A phenylalanine on one of the target's helices was the landmark of this site, with several side chains of the starting design gathered around it. The target was cytochrome oxidase complex assembly protein 1 from Pseudomonadota, and the design was a 63-residue minibinder.

Target sequence: MSVLIEDKQNALERRWRKRSLWALLFLVPISLLSISYRDINELIRYRDMLPVDVAAGETKHYGGSDWQFQGLRKVEGIRPGRLPPGSVPIIARFVVEIGDPDLQNLWLMCAIKLTDRAGRTWYPSSVPGMPSPQPGIETCSSTAFSGAQKGERRVIEENYLVPSDVADELVATLGMHSERPFYLRFAKP

Starting binder: MSFEELFEEIARDFFLEKHGEDFDDYVEEHKEFGFNEAIYEAVDEDEYIEFHNKLKKEYNKRQ

Structure prediction before any mutation:
């Protein structure tokens, strides 16, 4: 009598332990995939994933228009006390011939970034003491809302504040939602 | 009202509506971004598209 009851309890315990081991076998990979899903989704959401290298002086069709990188220049004449120590103000300049004038849609999420060799990025920012831009020079977003028409040439400039130790190694990139996953990566002219 | 002023107005209203926080406080904590890039980084893509559509509507209404 007690031997049969003990055998059933042992058999039931082995079945539950076996099921628990099989459950762990599947639950661990499912849990890992669930955690990774957010990281993958964030990567897709934020990323221009595939660089298209643009040679120095090359005009490249992007966002329905033709883009030419003019270069990066360091800004001079700002009083040193106006800027954070060890920082350098930089202007990125582009010339764009407008193709498709639907810029409000085509240039959605226009992102002109500077990157260093370590993969750090700098976004356009307000720089204290920056000289006023020349008339007709605007940012990417401002140009997208400017009413520019096909065939017009526009000069786009963006301002950056970067550490002095990376200022000479920066690479300009251009990304837009409509062109994802491709982004432009410009050689220095 | 300039494009930049409208952009900032819509960004402040949108961030308060979606996240219940002061956008100027967010920008202060994330000084690596300019004001315009801060909204792009602060919200997910679907929210940014919604923001952009509000911006288009308000800008075109005032033309």
């Amino acid at each position: 009598m007690s031997v049969l009851i003990e055998d059933k309890q042992n058999a039931l315990e082995r079945r539950w332990r076996k099921r628990s081991l099989w459950a762990l076998l599947f639950l661990v990979p499912i849990s890992l995939l669930s955690i990774s899903y957010r990281d993958i989704n964030e990567l897709i959401r934020y990323r221009d994933m595939l660089p298209v290298d643009v040679a120095a002086g090359e005009t490249k069709h992007y966002g329905g228009s033709d883009w030419q990188f003019q270069g990066l220049r360091k800004v001079e004449g700002i009083r040193p006390g106006r800027l954070p120590p060890g920082s350098v103000p930089i202007i990125a300049r582009f010339v764009v011939e407008i193709g498709d004038p639907d810029l409000q849609n085509l240039w959605l999420m226009c992102a002109i970034k500077l990157t260093d060799r370590a993969g750090r990025t700098w976004y356009p920012s307000s720089v204290p003491g920056m000289p006023s831009p020349q008339p007709g020079i605007e940012t990417c977003s401002s140009t997208a809302f400017s009413g520019a028409q096909k065939g017009e040439r526009r000069v786009i400039e963006e301002n950056y504040l970067v550490p002095s130790d990376v200022a000479d190694e920066l690479v300009a990139t251009l990304g837009m939602h409509s062109e994802r996953p491709f982004y432009l990566r410009f050689a220095k002219p | 009202m300039s494009f930049e002023e409208l952009f900032e107005e819509i960004a402040r209203d949108f961030f308060l509506e979606k996240h219940g926080e002061d956008f100027d406080d967010y920008v202060e904590e994330h000084k690596e971004f300019g004001f315009n890039e801060a909204i792009y980084e602060a919200v997910d893509e679907d929210e940014y598209i919604e923001f952009h559509n509000k911006l288009k509507k308000e800008y075109n209404k005032r033309q």

All structures and effects here came from comparing computer-predicted complexes, and none was measured. Each variant was built on the best design so far, which I'll call the template, and was judged against it. Substitutions always refer to the binder.

As a result of F15Y, predicted affinity for the target rose. Position 15, in the binder's first helix, made no consistent contact with the target as either phenylalanine or tyrosine, so the contacts don't explain the gain. F15Y went into the template.

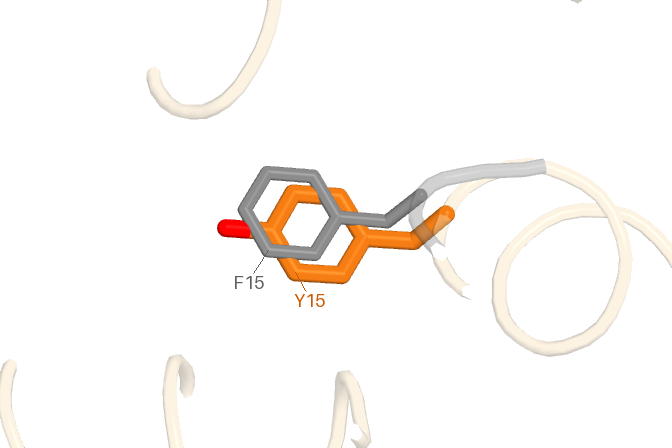
F15Y, with the old side chain in gray and the new in orange; target residues, blue in close-ups, are too distant to appear here. Only one of the repeated predictions is pictured each time, with dashes for its possible hydrogen bonds; only those that persist from model to model count as bonds in the text.

Applied to helix 4, I49F was predicted to be highly detrimental to binding. The isoleucine had rested against target M109, and with phenylalanine there the binder could not be placed reliably on the target. The ring may have been too bulky for the space, but there were no trustworthy new contacts to check that against. I49 stayed.

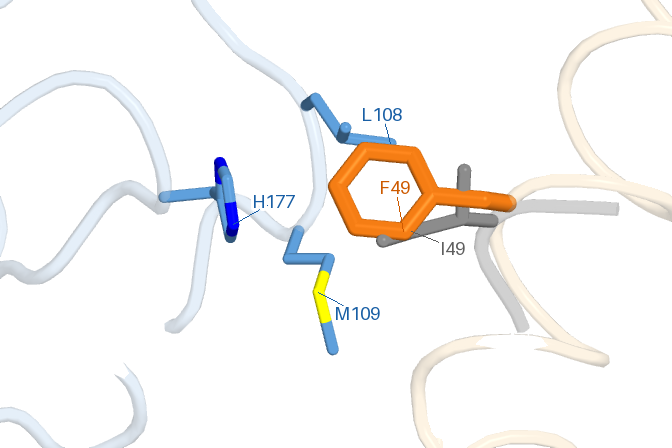
I49F beside target L108, M109 and H177.

Scoring of H52M, also in helix 4, placed it far below the template. The histidine had hydrogen-bonded to the backbone of target Q104 while lying against target L108 and F145. The methionine variant gave no dependable binding arrangement. Methionine offers neither a ring nor a side-chain hydrogen-bond donor, and either loss could have mattered.

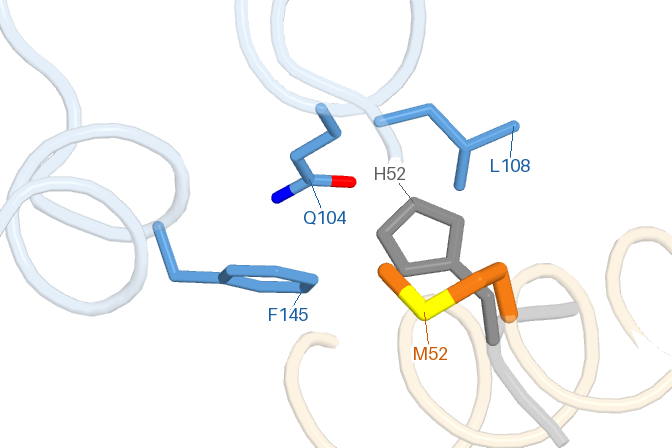
H52M among target Q104, L108 and F145.

With L55Y, a great deal of predicted affinity was lost. Leucine and tyrosine both reached from helix 4 to target F145, so the contacts alone gave no reason. One possibility is that the tyrosine put a hydroxyl into greasy surroundings without a hydrogen-bonding partner. The template kept its leucine.

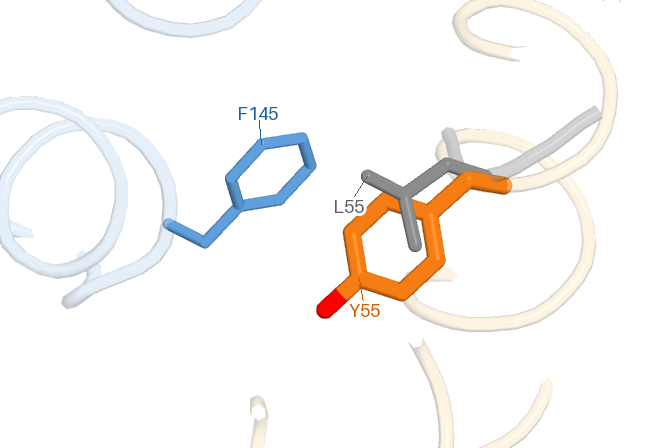
L55Y next to target F145.

In helix 1, F3I was predicted to harm binding severely. The phenylalanine had covered target S141, S142 and F145, whereas isoleucine reached only the latter two. Elsewhere, binder E41 lost its packing against target Y123. A short, branched side chain probably could not span this patch as a flat ring did, and F3 was retained.

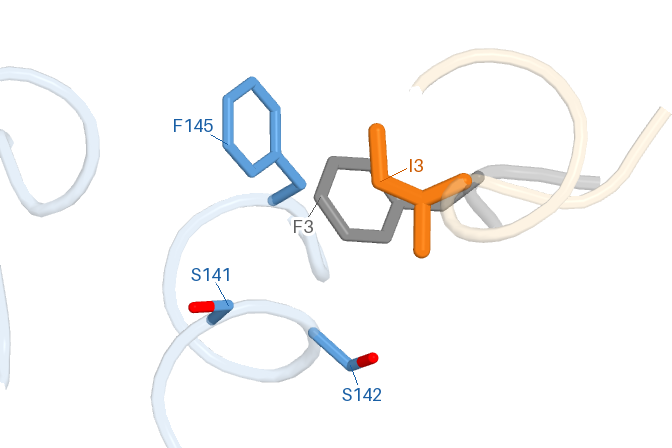
F3I with target S141, S142 and F145.

F33E, in the loop before helix 3, ranked below the template and was dropped. The phenylalanine had leaned on target Y123, but glutamate only grazed target P124 and S125, and binder E41 again came away from Y123. A carboxylate was presumably a poor replacement for an aromatic surface beside that tyrosine.

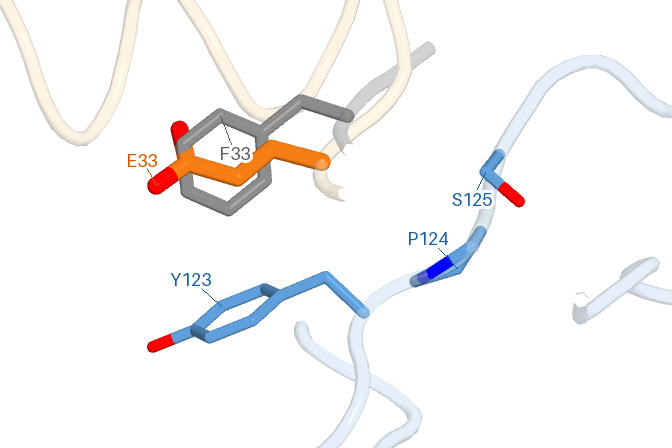
F33E near target Y123, P124 and S125.

As a result of H52Y, the binder gained predicted affinity. Tyrosine preserved the hydrogen bond to the backbone of target Q104 and the contacts with target L108 and F145, and it added packing against Q104 itself. The larger ring seemed to fill the site better while still supplying a donor. The gain came even though packing was lost between binder E41 and target Y123, and between binder E45 and target Y46. H52Y joined F15Y in the template.

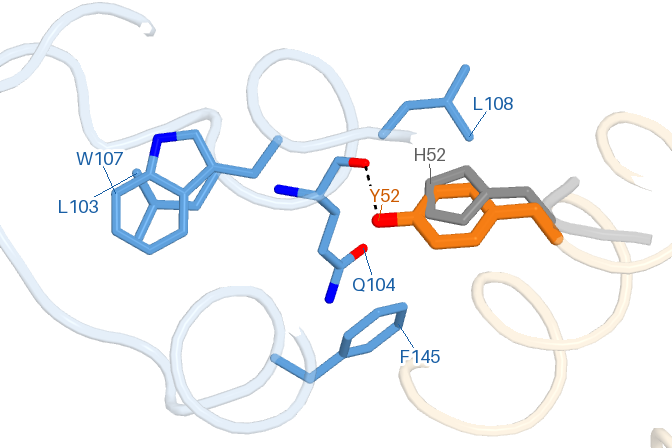
H52Y surrounded by target L103, Q104, W107, L108 and F145.

On this template, L55F was predicted to be neutral for binding, so leucine remained. Phenylalanine met target F145 just as leucine had. That suggested the earlier trouble with L55Y lay in the hydroxyl more than the ring, although the two were tested with different residues at nearby position 52.

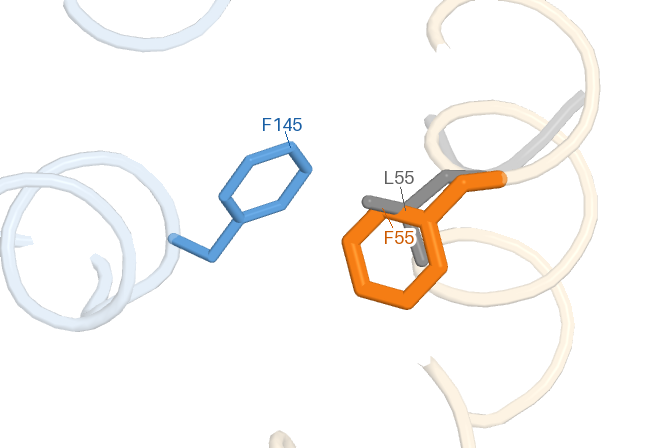
L55F alongside target F145.

Scoring put K56T, in helix 4, below the template. Threonine still touched target Q104 and F145, but the lysine's hydrogen bond to target N105 was gone. Threonine can form hydrogen bonds too, so its shorter reach was the likely problem. K56 was kept.

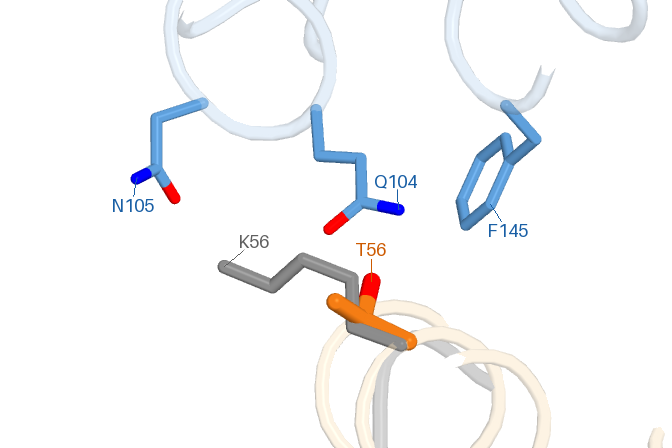
K56T with target Q104, N105 and F145.

E41H, in helix 3, brought a gain in modelled affinity. In the template the glutamate was only brushing target Y123, whereas histidine packed against it. An imidazole presents a flat, usually uncharged face, which plausibly suited the tyrosine better than a carboxylate did. E41H was carried forward.

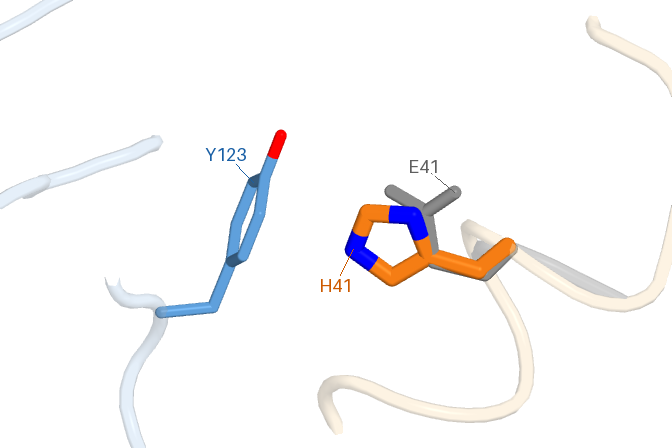
E41H next to target Y123.

Applied together, F3Y/K31P/Y40M were predicted to benefit binding. Binder Y3 kept the ring contacts with target S141, S142 and F145 and added a hydrogen bond to S141. In the loop, K31 had had no lasting contact with the target, while P31 just skimmed target S125 and may have stiffened the backbone. In helix 3, M40 took over the tyrosine's contact with target M109. Binder E45 also regained its packing against target Y46. The new hydrogen bond is a tempting explanation, but no substitution was tested alone, so the credit belonged to the set. All three entered the template.

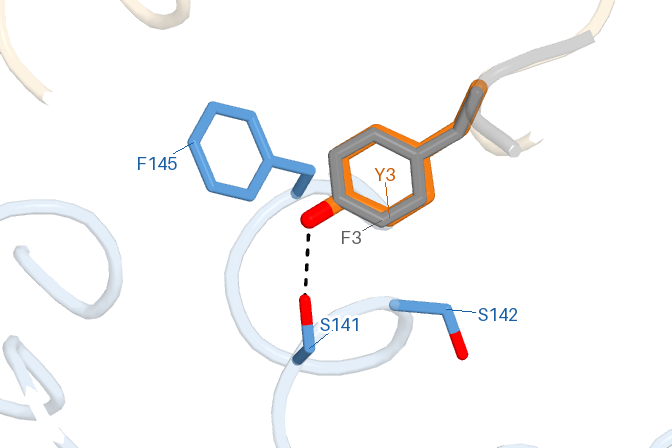
F3Y with target S141, S142 and F145.

F33Y scored about level with the template and was not adopted. Either ring lay against target Y123, and the hydroxyl found no new partner. Taken with F33E, this suggested that the aromatic ring was the useful feature at this loop position.

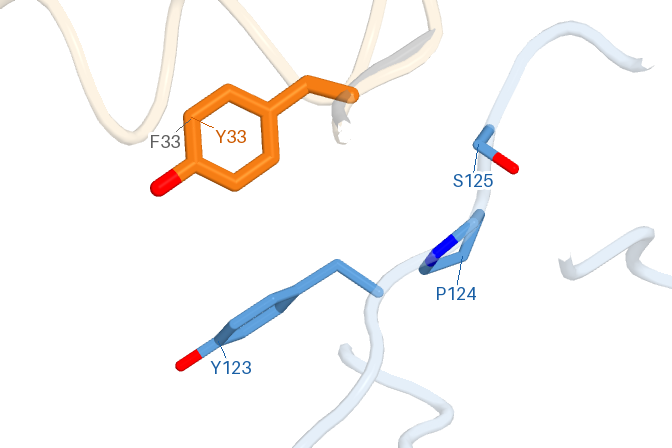
F33Y beside target Y123, P124 and S125.

As a result of E37L/M40I/N60S, predicted affinity fell sharply. In helix 3, L37 held on to target P124 but lost the glutamate's contact with target Y123, and I40 no longer engaged target M109. Near the end of helix 4, S60 lacked the hydrogen bond that asparagine had made to target Q104. Each replacement had less reach than the original, which may explain the missing contacts, but their separate costs could not be told apart. None was kept.

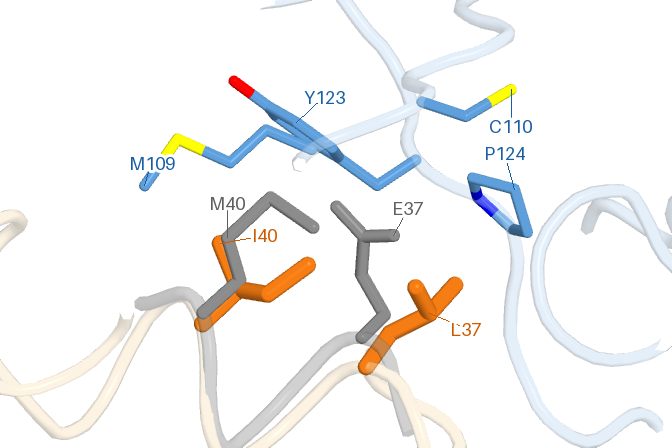
E37L and M40I with target M109, C110, Y123 and P124.

K56R was predicted to make little difference to binding, and lysine stayed. Arginine reproduced both the packing against target Q104 and F145 and the hydrogen bond to target N105. Together with K56T, this pointed to a preference for a long side chain with a donor at its tip.

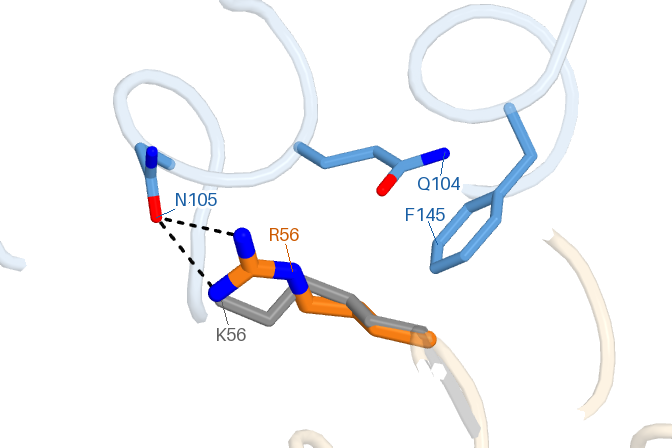
K56R near target Q104, N105 and F145.

Scoring of Y52I placed it far below the template. Isoleucine retained only the contact with target L108, giving up the backbone hydrogen bond and the packing against target Q104 and F145. Histidine and tyrosine had both been accommodated here, while methionine and isoleucine fared badly, so the position appeared to want a ring that could also donate a hydrogen bond.

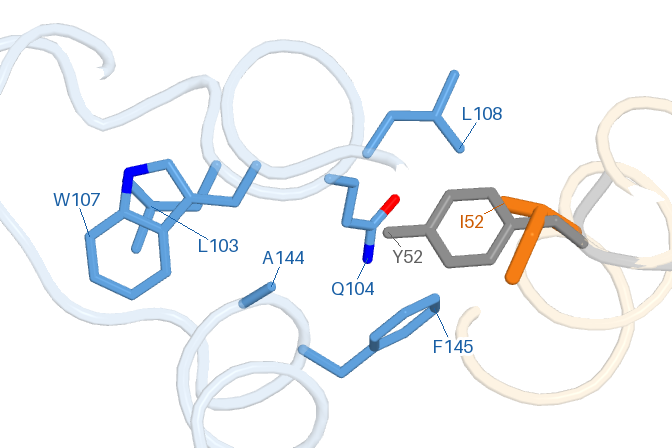
Y52I amid target L103, Q104, W107, L108, A144 and F145.

The best design overall carried F3Y/F15Y/K31P/Y40M/E41H/H52Y. It ranked far above the starting binder, and its interface was predicted with confidence.

Final binder: MSYEELFEEIARDFYLEKHGEDFDDYVEEHPEFGFNEAIMHAVDEDEYIEFYNKLKKEYNKRQ

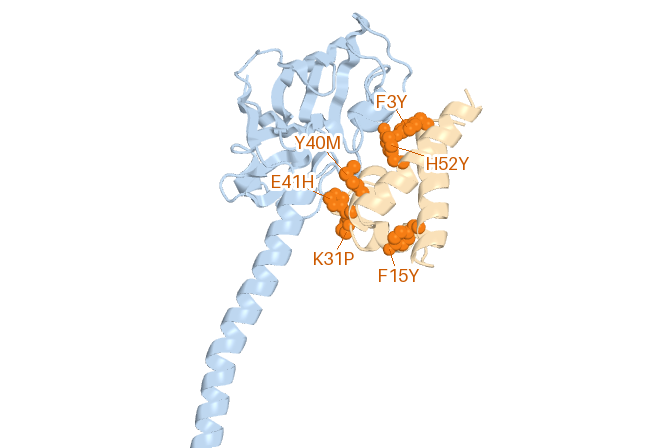
The final complex, with the target in pale blue, the binder in pale orange and the side chains that differ from the start as orange spheres.

For this target, the predictions favored enclosing its F145 with binder positions 3, 52, 55, 56 and 59. Position 3 did best with an aromatic ring, and position 52 with a tyrosine that both packed and hydrogen-bonded to the backbone of target Q104. Position 55 took leucine or phenylalanine, and position 56 took lysine or arginine, either of which reached target N105. Binder Y59 and N60 added hydrogen bonds to the target's F145 backbone and to Q104, respectively, though neither was varied alone.

Around target Y123, the predictions favored rings: phenylalanine or tyrosine at 33 and histidine at 41. Binder E37 packed alongside them, and G34 made a backbone hydrogen bond to target P124. Target M109 was covered by binder M40, E45 and Y48, with E45 also forming a salt bridge to target R180.

The predictions argued against replacing the rings at 3 or 52 with aliphatic side chains, and against glutamate at 33, phenylalanine at 49 or tyrosine at 55. They also disfavored shortening the side chain at 56, or those at 37, 40 and 60 together.